# Mutating a minibinder against a *Sulfolobus islandicus* methyltransferase

The target is an FkbM family methyltransferase from *Sulfolobus islandicus*, or possibly one domain of it: MIFTYGKTRIEVPPGYEFVYYATFIAGEWDFLKVRKSDMVLDAGAFIGDFTVKVAKKAKEVVAVEPLPWAFQLLKKNVEMNELKNVVLVNKALYDVDGVKVKISDEGTASKIGIEVETTTVESLGKFSVVKMDIEGAEGKLFERREWLSYVKQKSYTVKRT

The starting design is a 79-residue minibinder: MKIVKRAEEEVKGSIVRIVLGKTARSTFVIAELNGNVFVFEAINGKLKNIGDVEITEEDKEILREALKKFVKENLGIEI

The predicted pose of the binder on its target:
């Protein structure tokens, strides 16, 4: 289904309509104030709801999504909105670059699933705004402090073992 | 953002397809009935209609019956 919010269009898969309403109507990420000077990391971009909402306000958005079917929708949503300042990364954000990890069809770590390559925040760039929703990998990334020195605003879900 | 559970209920010959979805901050119930998608936010022990589709009186009875057991068992919400 394709939703329209002002001039922004987003396609969501069946059963994921709540993603549109959470981001655009309820404003789940609106506490992140994106400005034209901001380099934005959208880690766990999913179908690109946050990315397409903020990209015209940002200097650049790097959108990271490991799950191939969600990445295809992310790409489609970026293209449909004619966004030129979005870098798309079909990898898993992790604390080690260039290794393989297995993820489920829902994007969580799994013994059964698809292999995806990892990347690090440092390999992607320096970011002033970071949205991170990557299901349990966040803790290891925050152990590496250098990339945090550029961050002015962040949001993440932390899960402890 | 994830789908937590899916269900299907038949009420008066109509099939209602139900999804429980969660984001970082919110919980949603999605109900599909006759090609219409109804979106509810679970907040303060209630379901709030936040979707764009108006609920007809006929659909309201069907949706309440289809959702009653599901939202009680999964969210502790009485409707």
């Amino acid at each position: 289904m394709i939703f329209t919010y002002g001039k922004t269009r987003i396609e969501v898969p069946p059963g994921y309509e709540f993603v549109y309403y959470a981001t655009f109507i309820a404003g789940e990420w609106d506490f992140l104030k994106v400005r034209k000077s901001d380099m934005v990391l959208d880690a766990g971009a999913f179908i690109g709801d946050f990315t397409v909402k903020v990209a015209k306000k940002a200097k650049e958005v790097v959108a990271v999504e490991p799950l191939p079917w969600a990445f295809q929708l992310l790409k489609k949503n970026v293209e449909m909105n004619e966004l030129k300042n979005v870098v798309l990364v079909n990898k898993a954000l992790y604390d080690v670059d260039g290794v393989k990890v297995k993820i489920s069809d829902e994007g969580t770590a799994s013994k059964i699933g698809i292999e995806v390559e990892t990347t690090t925040v440092e390999s992607l760039g320096k970011f002033s705004v970071v949205k991170m929703d990557i299901e349990g990998a966040e803790g290891k990334l925050f152990e590496r402090r250098e990339w945090l020195s550029y961050v002015k605003q962040k949001s993440y879900t932390v899960k402890r073992t | 953002m994830k789908i937590v559970k899916r269900a299907e209920e038949e009420v008066k010959g109509s099939i209602v397809r139900i999804v429980l979805g969660k984001t970082a901050r919110s919980t949603f119930v999605i109900a599909e009935l006759n090609g219409n998608v109804f979106v509810f936010e679970a907040i303060n022990g209630k379901l709030k209609n936040i979707g764009d589709v108006e609920i007809t009186e006929e659909d309201k009875e069907i949706l309440r019956e289809a959702l009653k057991k599901f939202v009680k068992e999964n969210l502790g919400i009485e409707i």

The site includes the target's helical residues E17, F18, V19, Y21 and A22, along with loop residues such as G15, Y16, E28, W29, F31 and D133. It mixes aromatic and small side chains with acidic ones, and the binder meets it with strands and loops.

All structures and binding outcomes here come from computation, not from experiment. Each design adds one binder mutation to the best design so far, called the incumbent, and is compared with it.

## 1. M1P

Replacing the binder's first residue with proline makes predicted binding stronger. The methionine lay against target V19 and made a backbone hydrogen bond to target D133. Proline keeps V19 and adds the target's F18 and F46 rings, although the D133 bond is lost, as is a backbone bond between binder A24 and target E28. A compact nonpolar residue seems to suit this aromatic patch. M1P is carried forward.

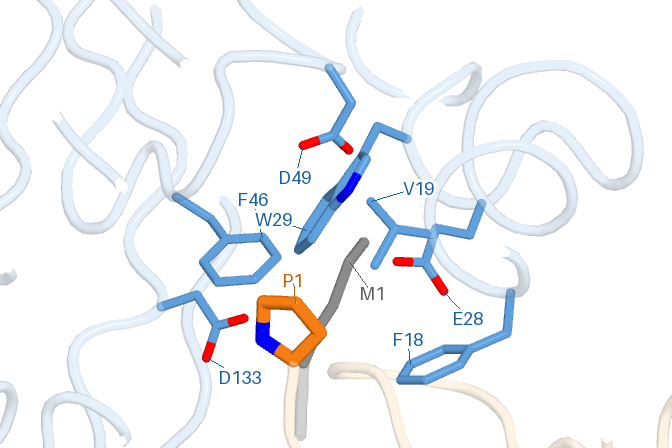
M1P near target F18, V19, F46 and D133, with the old side chain gray, the new one orange and target residues blue. Dashes in these pictures mark polar contacts in a single prediction; some don't hold up in repeat predictions, and the text doesn't count them.

## 2. G21F

With G21F, in the binder's second strand, predicted binding is far weaker. Glycine only grazed target F18, whereas phenylalanine presses against F18 and A22, and the binder shifts. Despite some new contacts, binder P1 loses target F46, and binder I3 loses target G15 and Y16. There is probably no room for a ring here in the original pose. The incumbent keeps its glycine.

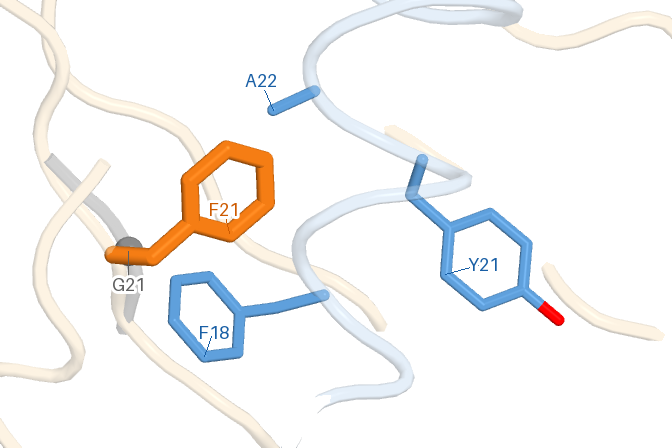
G21F beside target F18, Y21 and A22, with the old binder laid onto the new pose.

## 3. R25N

The loop mutation R25N leaves predicted binding about the same. In the incumbent, arginine rests on target E28 and F31 and hydrogen-bonds to S155. The shorter asparagine gives up F31 and S155 but stays against E28, with a backbone hydrogen bond to it. The gain and losses may roughly cancel, and the mutation is not kept.

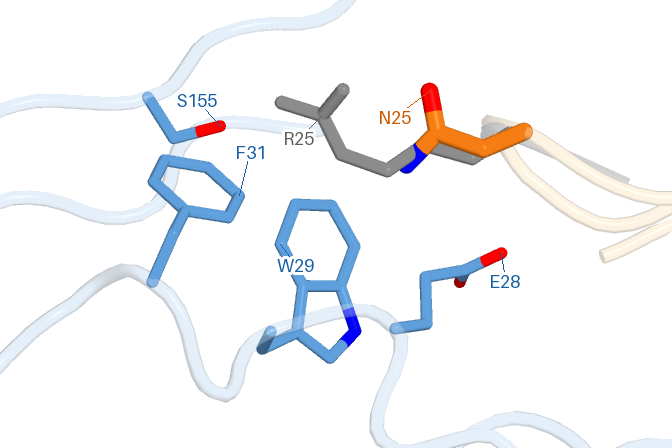
R25N with target E28, W29, F31 and S155.

## 4. R25F

At the same position, R25F gives stronger predicted binding. Phenylalanine cannot make arginine's hydrogen bond to target S155, but it retains target E28 and F31 and adds W29. Elsewhere, binder I3 picks up target F18. A ring among the target's tryptophan and phenylalanine plausibly buries enough nonpolar surface to outweigh the lost bond. The incumbent now carries M1P and R25F.

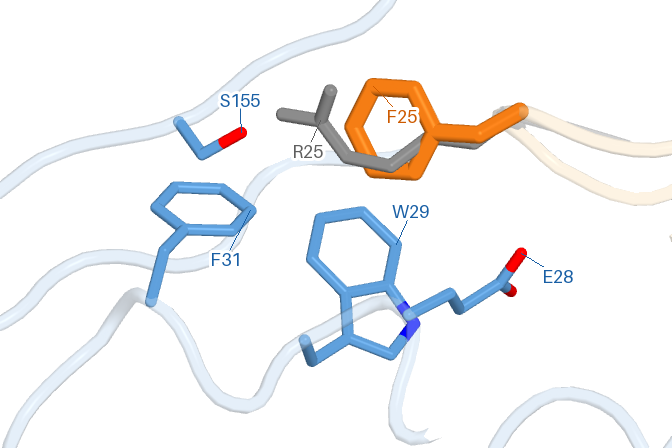
R25F among target E28, W29, F31 and S155.

## 5. K22E

Predicted binding hardly moves when K22E reverses a charge in the second strand. Lysine and glutamate both merely brush target F18, so the charge appears to have no important partner. The incumbent stands.

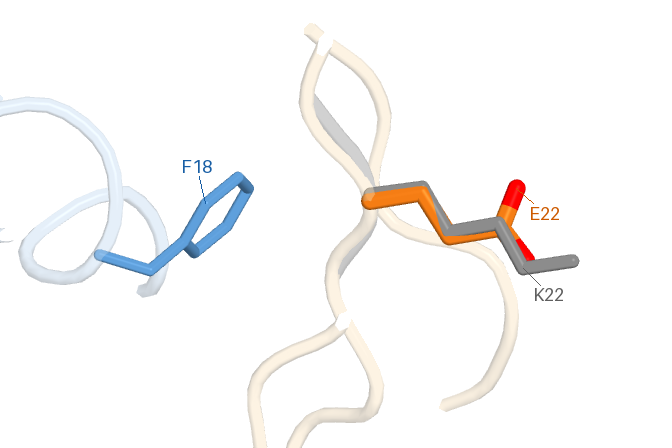
K22E next to target F18.

## 6. V19N

Changing the binder's V19, also in the second strand, to asparagine makes little difference to predicted binding. Either residue only skims target G15. Binder T23 gains contact with target E28, and binder V39 with target F18, without any clear benefit. Valine stays.

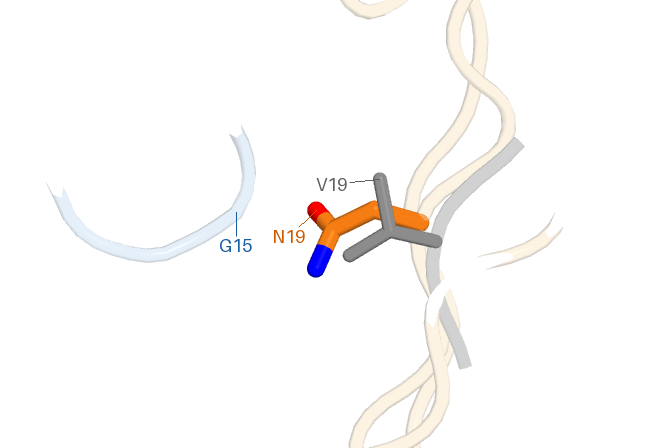
Binder mutation V19N near target G15.

## 7. K2S

K2S, in the first strand, leaves predicted binding essentially level. Lysine had glancing contact with target F18 and E106, and serine retains only the one with F18. Lysine can pair with glutamate, but any attraction to E106 seems to count for little here. The mutation is set aside.

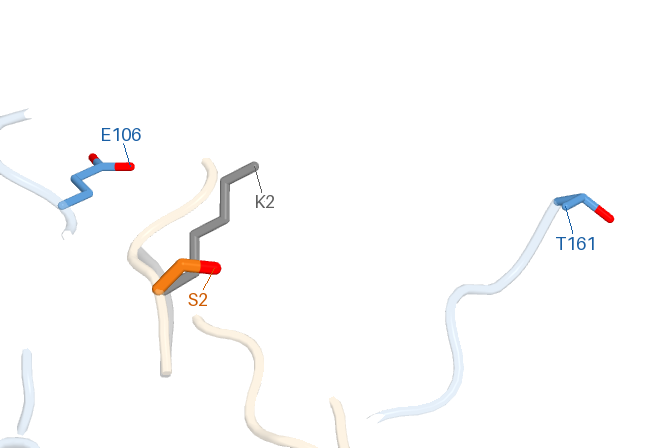
K2S with target E106 and T161.

## 8. F25I

Predicted binding is weaker with F25I. Isoleucine still meets target E28 but loses W29 and F31. Binder I3 also slips off target F18, and binder T23 trades target A22 for E28. Being hydrophobic is apparently not enough at this loop position, where a flat ring reaches aromatic neighbours that a short, branched chain misses. The incumbent keeps F25.

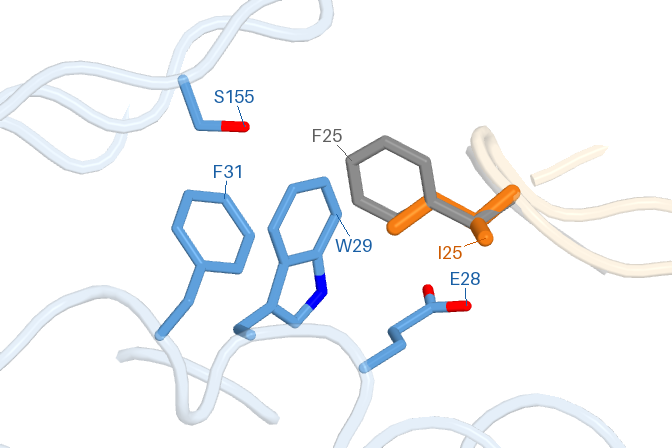
F25I alongside target E28, W29, F31 and S155.

## 9. V19I

Binder mutation V19I produces no real change in predicted binding. The extra carbon turns a faint touch on target G15 into a proper contact, yet brings no evident advantage. With valine, asparagine and isoleucine performing alike, this strand position looks tolerant. The incumbent is unchanged.

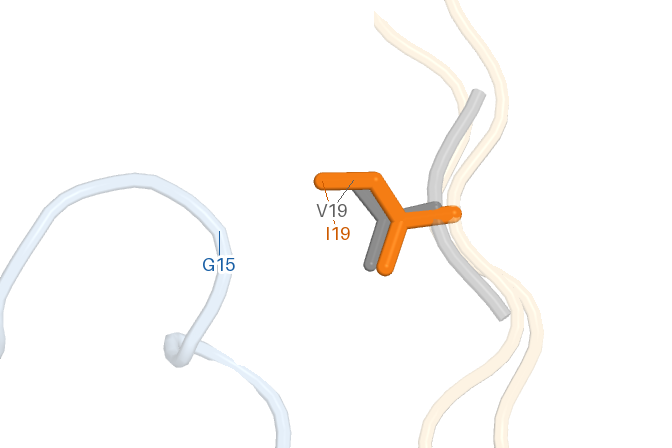
Binder mutation V19I beside target G15.

## 10. K22R

With K22R, predicted binding is much as before. Arginine preserves the positive charge and, like lysine, only grazes target F18. Since preserving and reversing the charge give similar results, this side chain probably contributes little. Lysine remains.

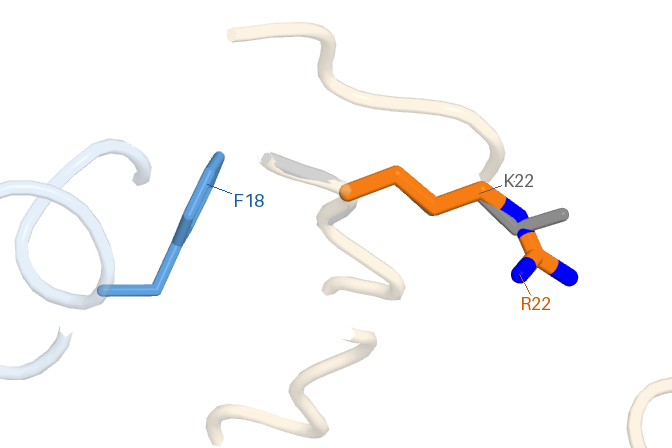
K22R near target F18.

## 11. P1L

Leucine in place of the binder's P1 makes predicted binding weaker. It keeps proline's contacts with target F18, V19 and F46, adds Y16, and forms backbone hydrogen bonds to target D133 and E135. These contacts do not explain the decline. Because methionine also fares worse than proline, one possibility is that a larger, flexible side chain is costly to accommodate here. Proline stays.

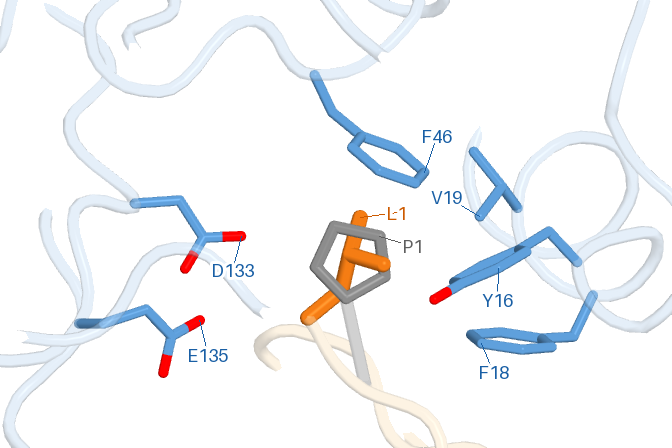
P1L with target Y16, F18, V19, F46, D133 and E135.

## 12. I3T

I3T, in the first strand, gives weaker predicted binding. Isoleucine lies across target G15, Y16 and F18, while threonine makes only faint contact with these and with E106. The smaller, more polar side chain probably leaves this surface poorly covered. The incumbent retains I3.

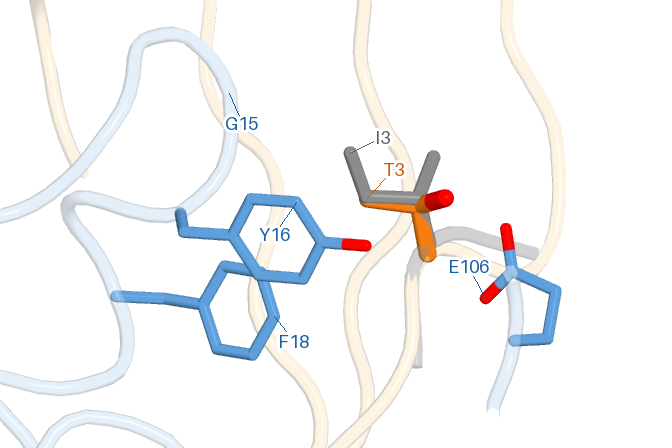
I3T beside target G15, Y16, F18 and E106.

## 13. I30T

In the third strand, I30T makes predicted binding stronger. Both residues rest against target F18, and after the mutation binder V39 reaches that ring too. A smaller side chain may let the neighbouring strand settle closer to F18, though the contacts give only a modest clue. The same substitution hurt at binder position 3, so its effect depends on the surroundings. I30T joins M1P and R25F in the incumbent.

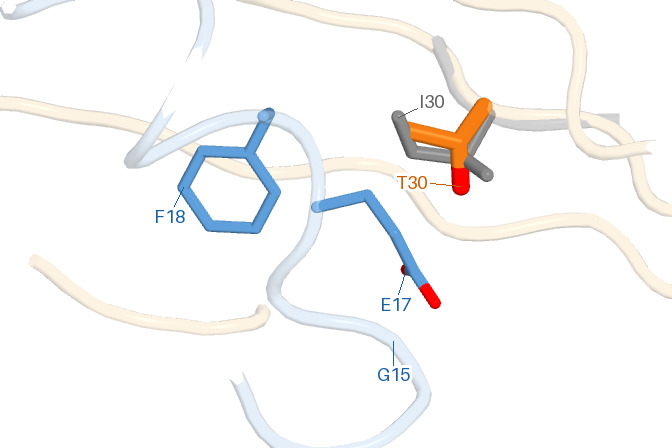
I30T with target G15, E17 and F18.

## 14. K22E

On the new incumbent, K22E again leaves predicted binding about the same. Contact with target F18 is marginal before and after, suggesting that I30T has not given this position a new role. The mutation is not adopted.

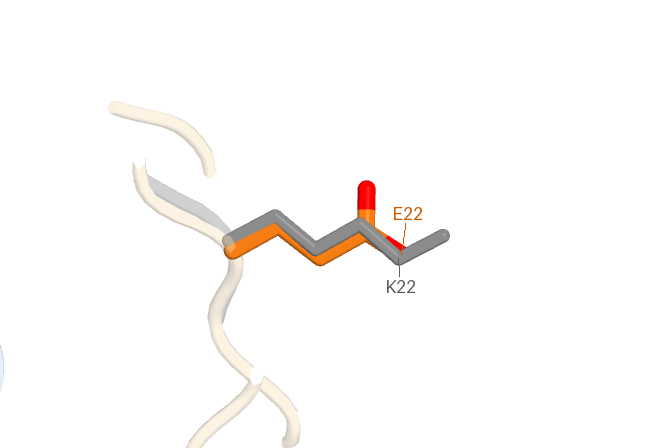
K22E, with no target residue close enough to be drawn.

## 15. S14K

Predicted binding holds steady with S14K, in the second strand. Neither serine nor lysine has a lasting contact with the target, so the added charge presumably finds nothing to act on. The incumbent keeps serine.

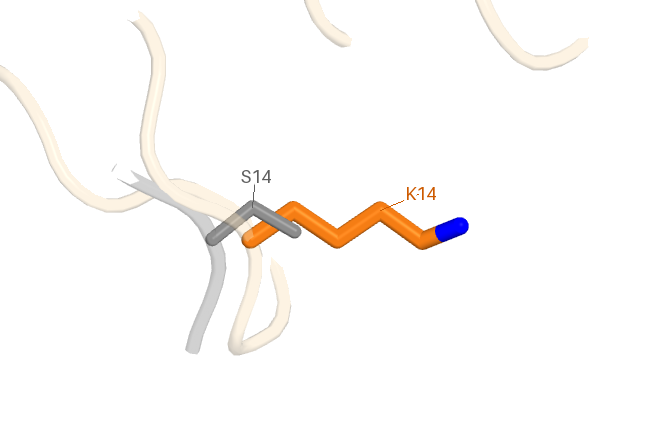
S14K, with no target residue near enough to show.

## 16. I55M

The loop mutation I55M has little effect on predicted binding. It exchanges a branched hydrophobic side chain for a more flexible one, but neither consistently reaches the target. Isoleucine is retained.

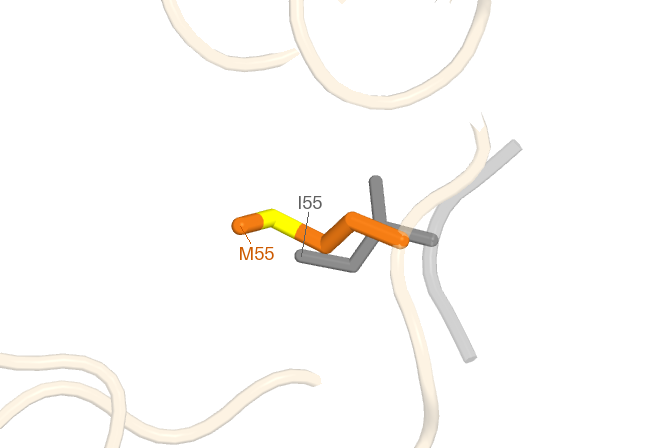
I55M, with no target residue within drawing range.

## 17. P1A

Alanine at the binder's first position gives about the same predicted binding as proline. It loses target V19 but keeps F18 and F46. Proline's ring therefore seems dispensable, and compact size better explains why these two do well where methionine and leucine fall short. With no gain from P1A, the incumbent stands.

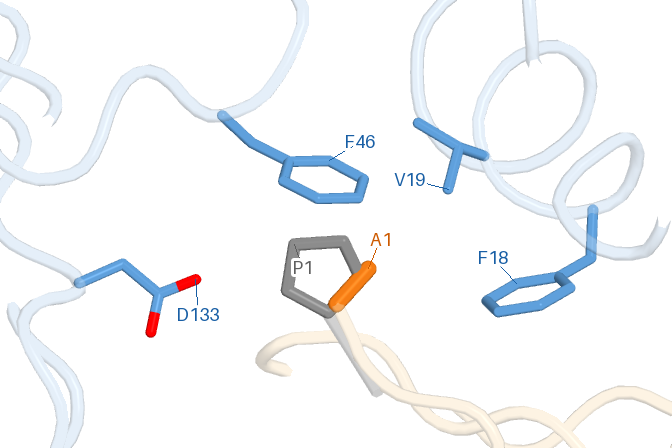
P1A among target F18, V19, F46 and D133.

## 18. F28Q

Predicted binding becomes weaker with F28Q, in the third strand. Phenylalanine covers target F18 and A22, whereas glutamine reaches only F18, and binder T30 loses its own contact with that ring. A flexible polar amide is probably a poor substitute for a broad aromatic face on this nonpolar stretch of helix. Binder F28 stays.

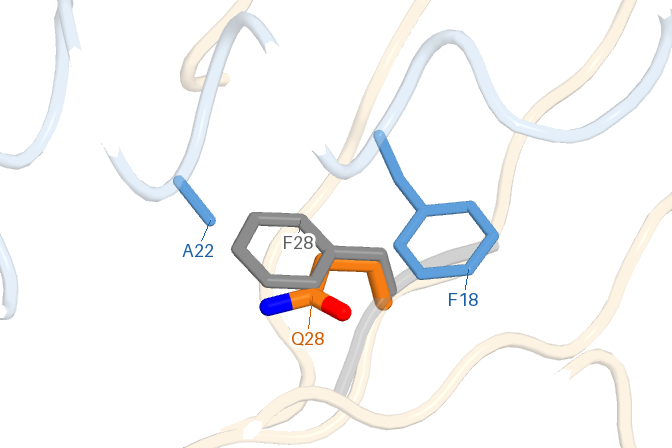
F28Q against target F18 and A22.

## 19. K2R

K2R leaves predicted binding practically unchanged. Arginine, like lysine, just brushes target F18, and it adds only a faint touch on target T161. Together with the serine result, this suggests that binder position 2 is peripheral. The mutation is not kept.

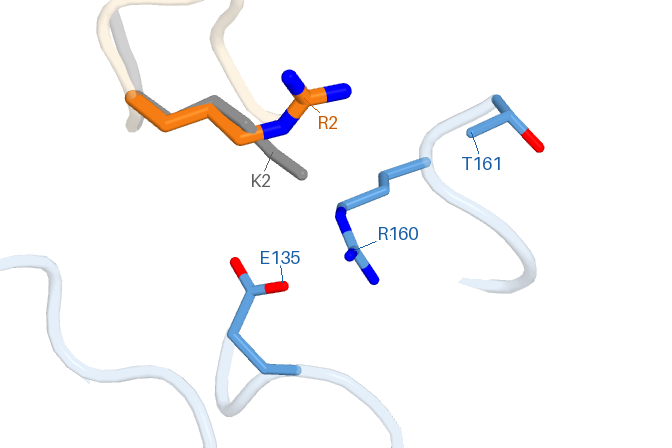
K2R with target E135, R160 and T161.

## The final design

The best design is number 13, which carries M1P, R25F and I30T: PKIVKRAEEEVKGSIVRIVLGKTAFSTFVTAELNGNVFVFEAINGKLKNIGDVEITEEDKEILREALKKFVKENLGIEI

Its predicted binding is far stronger than that of the starting design, and its interface is modelled with confidence.

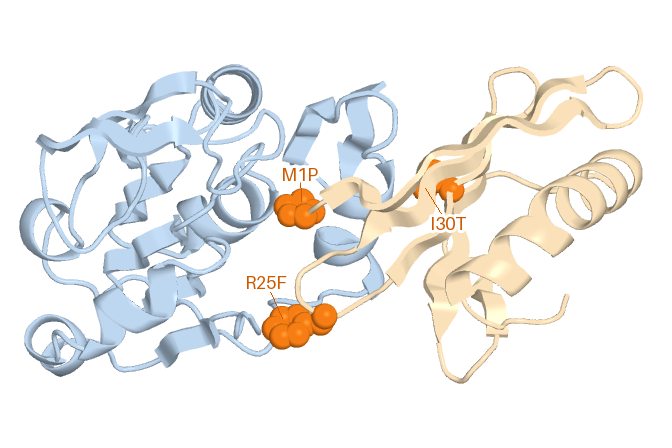
The whole final complex, with the target pale blue, the binder pale orange and the side chains that differ from the start as orange spheres.

## What this target wants from a binder

The predictions favor a close, largely nonpolar fit around target F18, which is contacted by binder P1, I3, T23, F28, T30 and V39. Binder position 1 does best with a compact residue, proline or alanine, against target F18 and F46. Position 3 favors hydrophobic isoleucine over threonine, and position 28 favors phenylalanine over glutamine, while position 30 prefers the smaller threonine to isoleucine.

At the patch formed by target E28, W29 and F31, the predictions favor an aromatic ring at binder position 25. Nearby, binder T23 hydrogen-bonds to target E28, and binder A24 rests on target W29. Binder V37 meets target E17, while binder V39, I50 and the hydrogen-bonding D52 engage target Y21. These supporting positions were not mutated, so their preferences are unknown.

The predictions argue against a bulky ring at binder position 21, long side chains at position 1, and giving up the nonpolar coverage of I3, F25 or F28. They are indifferent to the mutations tried at binder positions 2, 14, 19, 22 and 55. Overall, they favor side chains sized to fit the target's aromatic surfaces over extra contacts or hydrogen bonds for their own sake.